Editing a minibinder against a bacterial transposase family protein

The target is a bacterial transposase family protein, possibly a single domain of it.

Target sequence: MKQNLHPPATPLEMLSLFLPAGLLDYFDLVNHVSQETCFIFFLEEKPSIPQEHSHLHLHSKGFFPEIEVQDFPVRGKAVYLRIKRRRWEDPETGQTYSRDWNLVASGTRITAEFGAFLKALLRQSCG

Starting binder: MSELEKLKEEFMKLLEDYKERQEKKGMSAETRLYIIAAKIGVEWIDDLESLKYFYENVKKEVQ

Predicted starting complex, target first:
Amino acid sequence: MKQNLHPPATPLEMLSLFLPAGLLDYFDLVNHVSQETCFIFFLEEKPSIPQEHSHLHLHSKGFFPEIEVQDFPVRGKAVYLRIKRRRWEDPETGQTYSRDWNLVASGTRITAEFGAFLKALLRQSCG
Amino acid sequence: MSELEKLKEEFMKLLEDYKERQEKKGMSAETRLYIIAAKIGVEWIDDLESLKYFYENVKKEVQ
Repeated sequence: MKQNLHPPATPLEMLSLFLPAGLLDYFDLVNHVSQETCFIFFLEEKPSIPQEHSHLHLHSKGFFPEIEVQDFPVRGKAVYLRIKRRRWEDPETGQTYSRDWNLVASGTRITAEFGAFLKALLRQSCG
Repeated sequence: MSELEKLKEEFMKLLEDYKERQEKKGMSAETRLYIIAAKIGVEWIDDLESLKYFYENVKKEVQ
């Protein structure tokens, strides 16, 4: 439970209070905003080609529109995650590709918090 | 100004100085993460003894 807190000793321990474990395996934290009632974290998907497409010669095609996912509150502050997901393109076919977040969500070692984030992400990407 | 608030100001100055030095060298994603995480700690910790402990650990890494 993120709410049972003793003093964090290090910045990485501090982050674990606010971000689901595993999130930073897929995303870079690029900025934050602290407001009286909330934290907003800005995250960009890492530039690595998704493993399920590693057999293709893909190149970067920028990002999908940013989405916002509300995470679990910490000491009464709301936590919002603003997420930029990447697109790739096969230059021979013009076909676009992206990470299959369903494959990530079916992994055997994800935490409950990361699973909840992935479910929210999947709801937003379905539109 | 309380001792807590004074320490938070000193801590933020330390982090801004470190950020400026790292920007001159080319800021890595790992260093950017560290700086953001440290700033979150300064903003969130509300107890002087906890903040002192956190400050000393960060100071060792960024000075």

All structures and outcomes here are computational predictions, untested by experiment.

The first mutant carries p.Trp44Glu in the binder's second helix, where tryptophan rests against target Met14, Leu17, Phe18, Phe39, Val74 and Arg75. It is predicted to bind more tightly and becomes the incumbent, the best design so far and the base for further edits. Glutamate keeps target Phe39 and forms a salt bridge with target Arg75. Pairing those charges probably outweighs the lost hydrophobic contact.

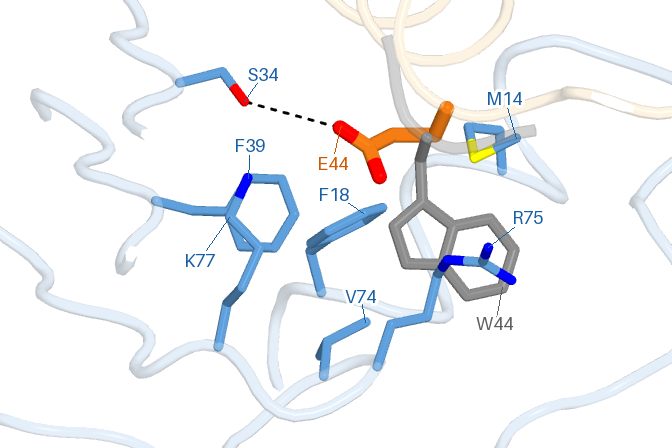
Binder edit p.Trp44Glu, with the old side chain in gray, the new in orange, and target residues including Phe39 and Arg75 in blue. Dashes in these pictures mark polar contacts in a single prediction; a bond that most other predictions lack is treated as absent in the text.

Next, p.Glu44Phe replaces that glutamate, beside target Phe39 and Arg75, with an aromatic ring. This mutant is expected to be a weaker binder, so glutamate stays. Phenylalanine recovers most of tryptophan's contacts but cannot form the salt bridge, which seems to be worth more here.

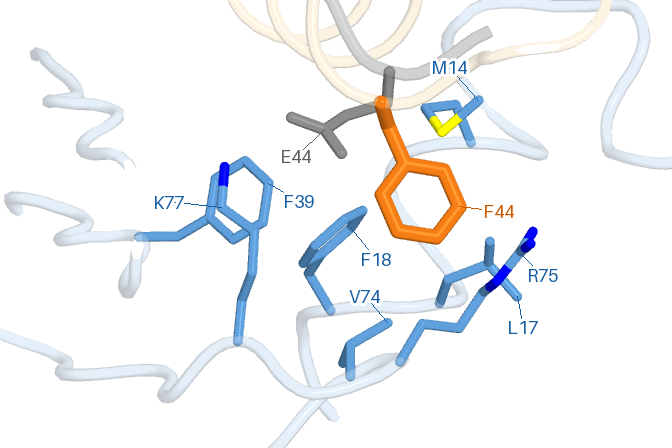
Binder edit p.Glu44Phe with target Met14, Leu17, Phe18, Val74 and Arg75.

The pair p.Glu43Ser and p.Glu44Trp changes neighboring glutamates, one hydrogen-bonded to target His32 and the other paired with target Arg75. Predicted binding is much weaker. Serine bonds to target Ser34 instead, and tryptophan resumes its original contacts. Losing the salt bridge likely explains part of the drop, and shortening binder residue 43 may add to it.

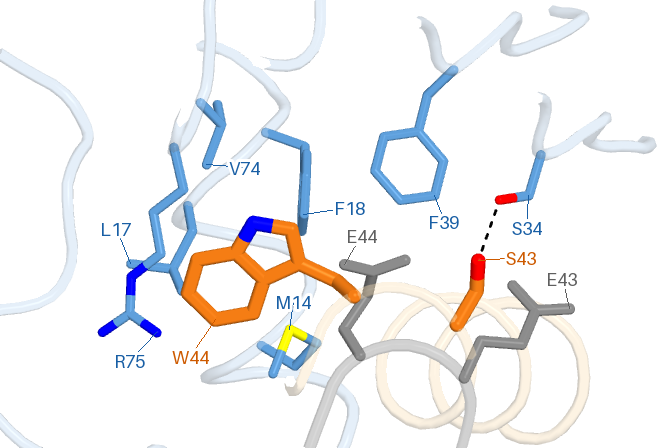
Binder edits p.Glu43Ser and p.Glu44Trp with target Phe18, Ser34, Phe39 and Arg75.

With p.Ile40Gln, an amide replaces a second-helix isoleucine nestled among target Met14, Phe18, His32 and Phe41. The edit is predicted to be strongly deleterious, and the binder can no longer be placed reliably. This largely hydrophobic pocket probably offers a polar group little in return for shedding its water.

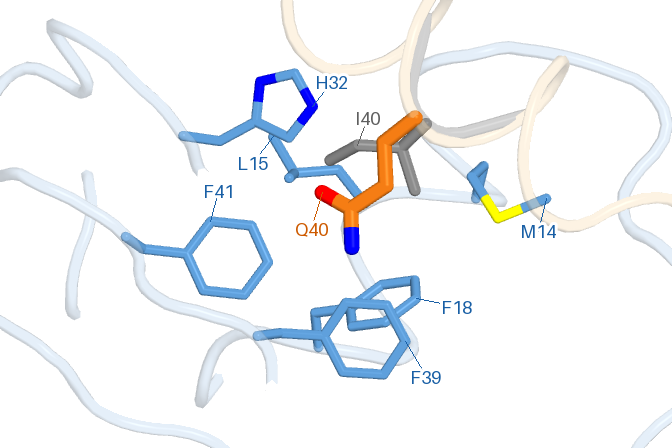
Binder edit p.Ile40Gln, overlaid on the incumbent's pose, with target Met14, Phe18, His32 and Phe41.

Another mutant combines p.Ile36Lys and p.Tyr53His. The isoleucine lies along the target strand from Leu29 to His32, while the tyrosine, on the binder's third helix, touches target Ala9. The mutant is predicted to bind far more weakly. No dependable bound arrangement emerges. Burying lysine's charge against the strand could be costly, but the two effects cannot be separated.

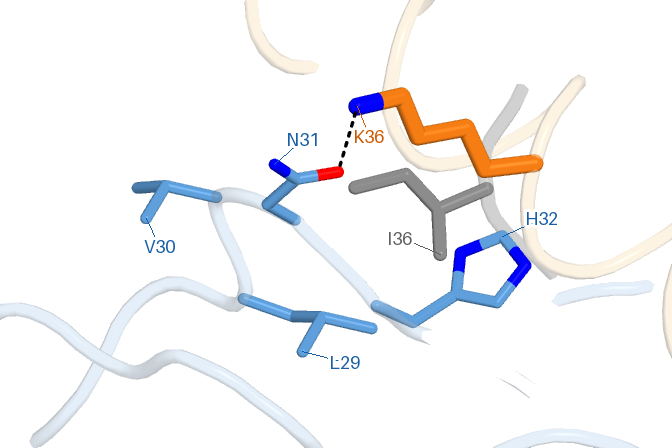
Binder edit p.Ile36Lys with target Leu29, Val30, Asn31 and His32.

The edit p.Ile40Val trims one carbon from the side chain that meets target Met14, Phe18, His32 and Phe41. It is predicted to be neutral, and the incumbent keeps isoleucine. Valine holds the same partners and adds target Phe39, while binder Glu44 switches from target Arg75 to Lys77. The pocket apparently accepts a slightly smaller residue that remains hydrophobic.

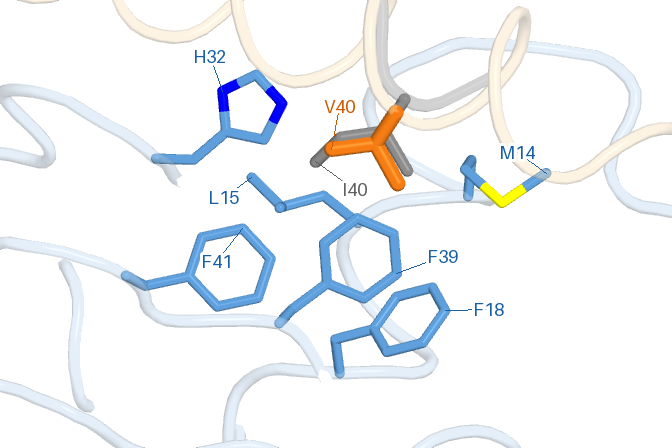
Binder edit p.Ile40Val with target Met14, Phe18, His32, Phe39 and Phe41.

In p.Ala38Asn, the residue replaced is a second-helix alanine that sits against target Pro11. A much weaker binder is expected. Asparagine finds no lasting partner, binder Ile40 and Ile45 lose target Met14, and binder Ser50 loses target Pro7. The larger, polar side chain may disturb a close fit well beyond its own position.

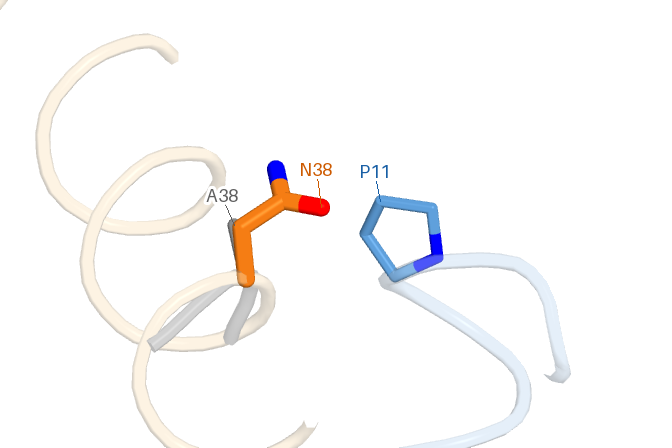
Binder edit p.Ala38Asn with target Pro11.

The edits p.Arg32Ser and p.Glu44Arg come together, changing a second-helix arginine that leans on target Val30 and the glutamate paired with target Arg75. The combination is predicted to be highly deleterious, leaving the binder's position uncertain. Repulsion between the new arginine and target Arg75 and Lys77 is plausible, though the serine may contribute too.

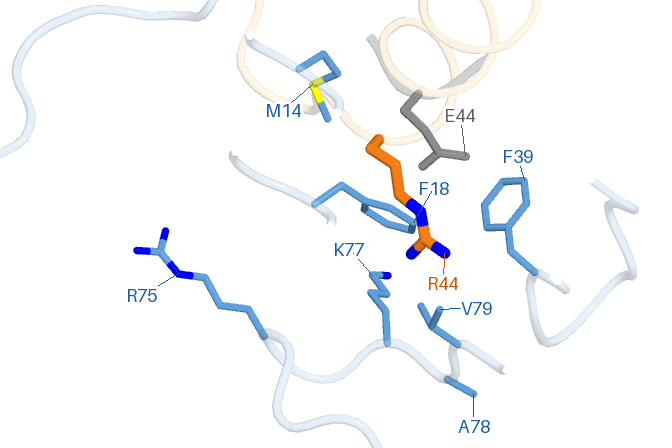
Binder edit p.Glu44Arg with target Phe39, Arg75 and Lys77.

Next come p.Arg32Lys and p.Ile40Tyr, at the contact with target Val30 and in the pocket lined by target Phe18 and Phe41. Binding is predicted to weaken sharply, and the modelled complex is too uncertain to read. Tyrosine may be too bulky for the pocket, but neither edit is tested alone.

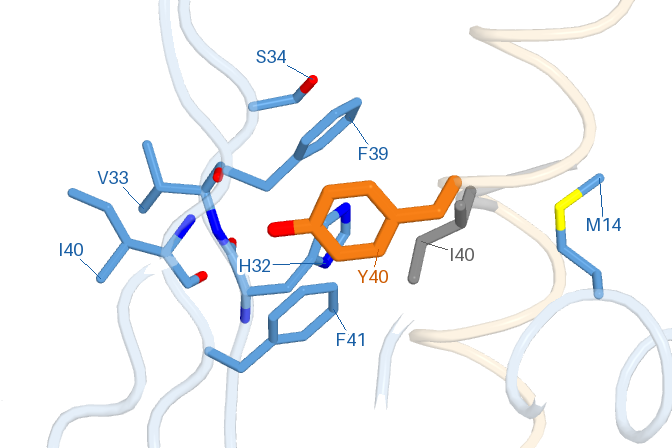
Binder edit p.Ile40Tyr, overlaid on the incumbent's pose, with target Met14, His32, Phe39 and Phe41.

A mutant with p.Lys39Tyr and p.Phe54Ile alters a lysine that only grazes target His32 and a third-helix phenylalanine covering target Ala9, Thr10, Pro11 and Met14. It is expected to be a far weaker binder. Tyrosine settles against target His32, but isoleucine retains only target Pro11, and binder Asn57 loses its hydrogen bond to the backbone of target Ala9. The missing ring is a possible cause, although the tyrosine cannot be ruled out.

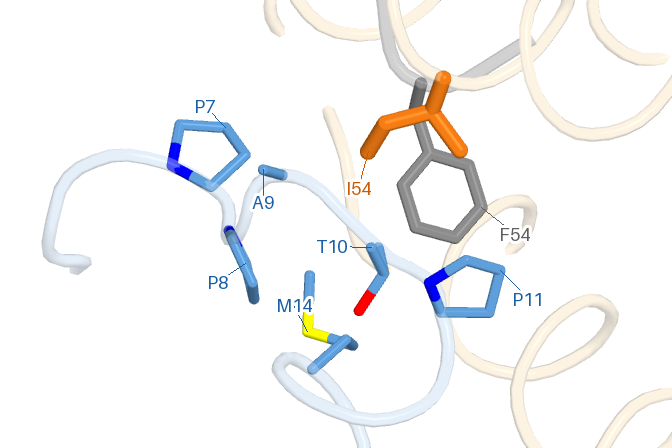
Binder edit p.Phe54Ile with target Ala9, Thr10, Pro11 and Met14.

The edit p.Glu44Gly removes the side chain that meets target Phe39 and Arg75. This mutant is predicted to bind much more weakly. Only a hydrogen bond from glycine's backbone to target Arg75 is seen. With neither a salt bridge nor aromatic packing, the position probably offers too little, and glycine may also loosen the helix end.

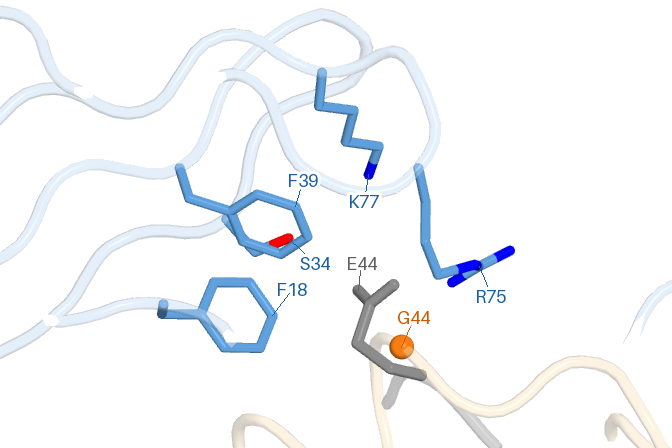
Binder edit p.Glu44Gly with target Phe39, Arg75 and Lys77.

With p.Ala38Arg, a long, charged side chain replaces the methyl group facing target Pro11. The predicted effect is strongly deleterious, with no trustworthy placement of the binder. Together with the asparagine result, this suggests there is room only for something small.

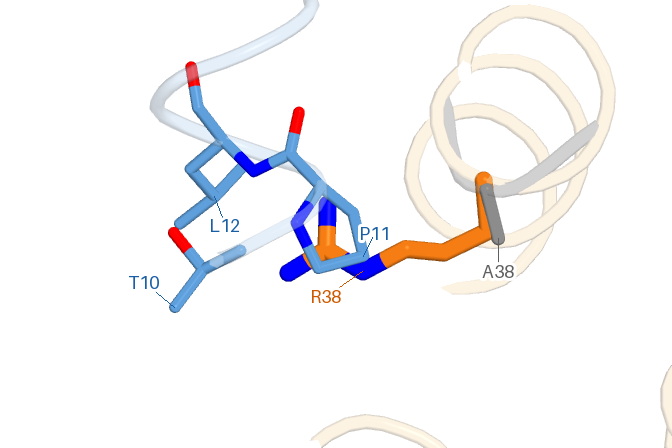
Binder edit p.Ala38Arg, overlaid on the incumbent's pose, with target Thr10, Pro11 and Leu12.

The pair p.Arg32Asn and p.Gly41Leu changes the arginine on target Val30 and a second-helix glycine that just brushes target Met14. Far weaker binding is predicted, and how the chains would meet is unclear. Leucine might crowd the interface. However, every mutant replacing binder Arg32 so far fares badly, always alongside another edit, so either change could be responsible.

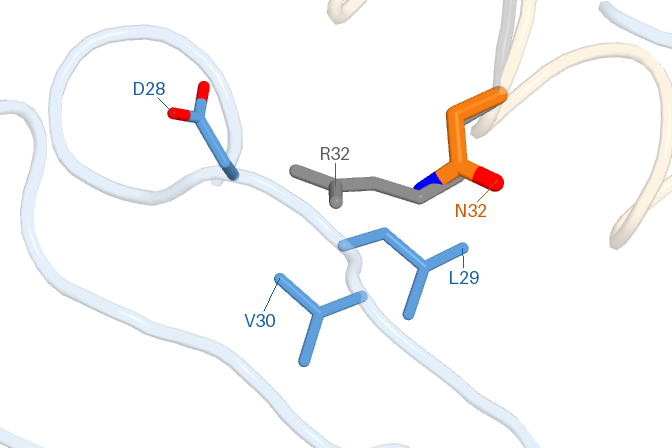
Binder edit p.Arg32Asn, overlaid on the incumbent's pose, with target Asp28, Leu29 and Val30.

In the loop after the binder's second helix, p.Asp46Tyr replaces an aspartate in marginal contact with target Arg75. Predicted binding is essentially unchanged, and the incumbent stands. Tyrosine makes no persistent contact, while binder Glu44 trades target Arg75 for Lys77. This loop position seems to contribute little directly.

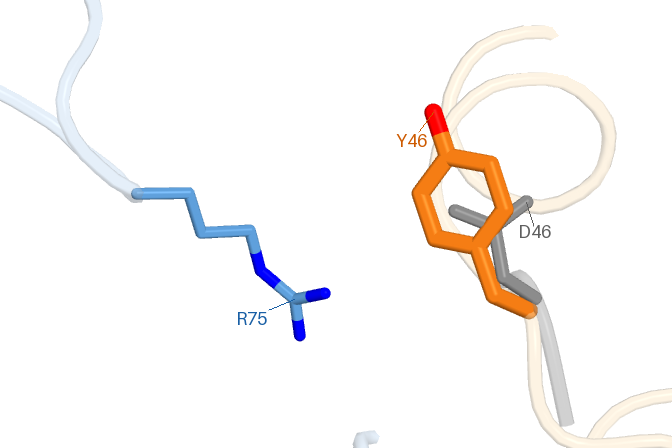
Binder edit p.Asp46Tyr with target Arg75.

The edits p.Ala37Gly and p.Ser50His change a second-helix alanine touching target Pro11 and Leu15 and a third-helix serine touching target Pro7. Together they are predicted to be beneficial, and this mutant becomes the incumbent. Histidine lies against target Pro7 and Pro8 and hydrogen-bonds to the latter's backbone, while glycine only skims the target. The added hold on this target loop may explain the gain, or glycine may let the helix sit closer; neither edit is isolated.

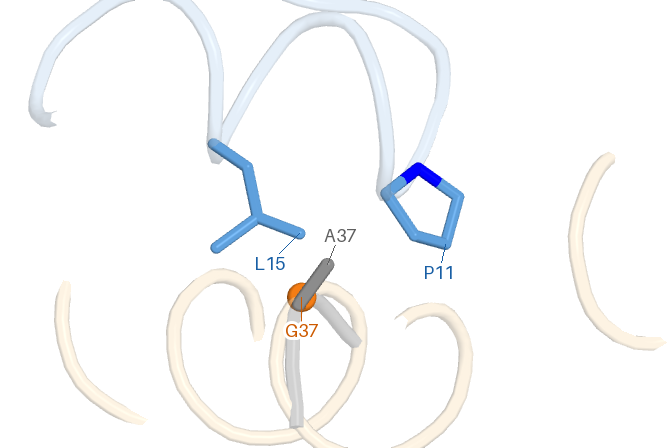
Binder edit p.Ala37Gly with target Pro11 and Leu15.

On this new incumbent, p.Asp46Leu and p.Phe54Ile replace the aspartate near target Arg75 and the ring spanning target Ala9, Thr10, Pro11 and Met14. The mutant is expected to be a much weaker binder. Leucine has no stable partner, isoleucine keeps only target Ala9 and Met14, and binder Ile40 loses target Met14. Both mutants containing p.Phe54Ile fall steeply, which suggests, without proving, that the broad ring matters.

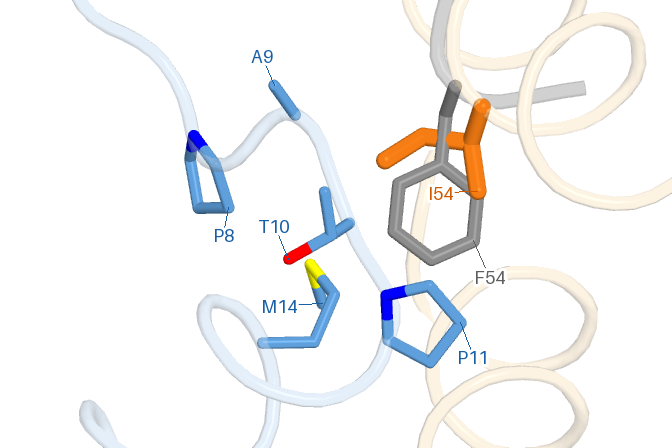
Binder edit p.Phe54Ile with target Pro8, Ala9, Thr10, Pro11 and Met14.

The best design overall carries p.Ala37Gly, p.Trp44Glu and p.Ser50His. It is predicted to bind far more tightly than the starting binder, and its interface is modelled with confidence.

Final binder: MSELEKLKEEFMKLLEDYKERQEKKGMSAETRLYIIGAKIGVEEIDDLEHLKYFYENVKKEVQ

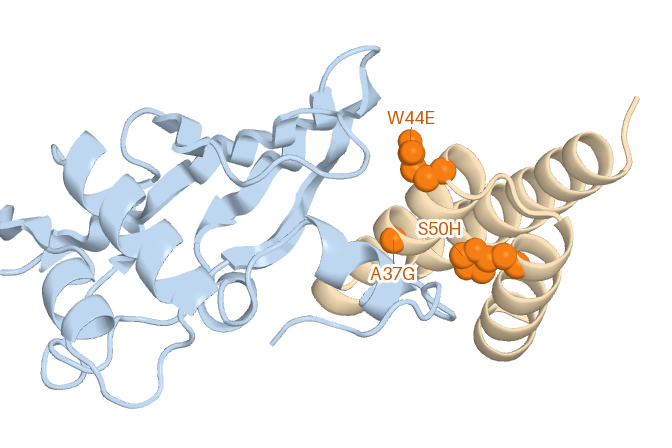
The final complex, with the target in pale blue, the binder in pale orange and side chains that differ from the start as orange spheres.

For this target, the predictions favor a helix with a compact hydrophobic face. Binder Leu33 meets a cluster of target leucines, binder Ile36 follows the target strand from Leu29 to His32, and isoleucine or valine at binder position 40 fills the pocket around target Phe18. Small residues suit the stretch facing target Pro11 and Met14, most clearly alanine at binder position 38, with less certain support for glycine at 37 and 41.

At the end of that helix, they favor acidic side chains: binder Glu44 to pair with target Arg75 or Lys77, and probably binder Glu43 to hydrogen-bond with target His32 and Ser34. Along the target stretch from Pro7 to Pro11, the preferred design supplies a broad aromatic ring at binder Phe54 and hydrogen bonds to the target backbone from binder Asn57 and His50, the latter tested only together with Gly37.

The predictions argue against a polar residue at binder position 40, larger polar or charged residues at 38, and giving up the negative charge at 44. On the weaker evidence of paired edits, they also discourage lysine at 36, bulk at 40 or 41, isoleucine at 54 and replacing binder Arg32.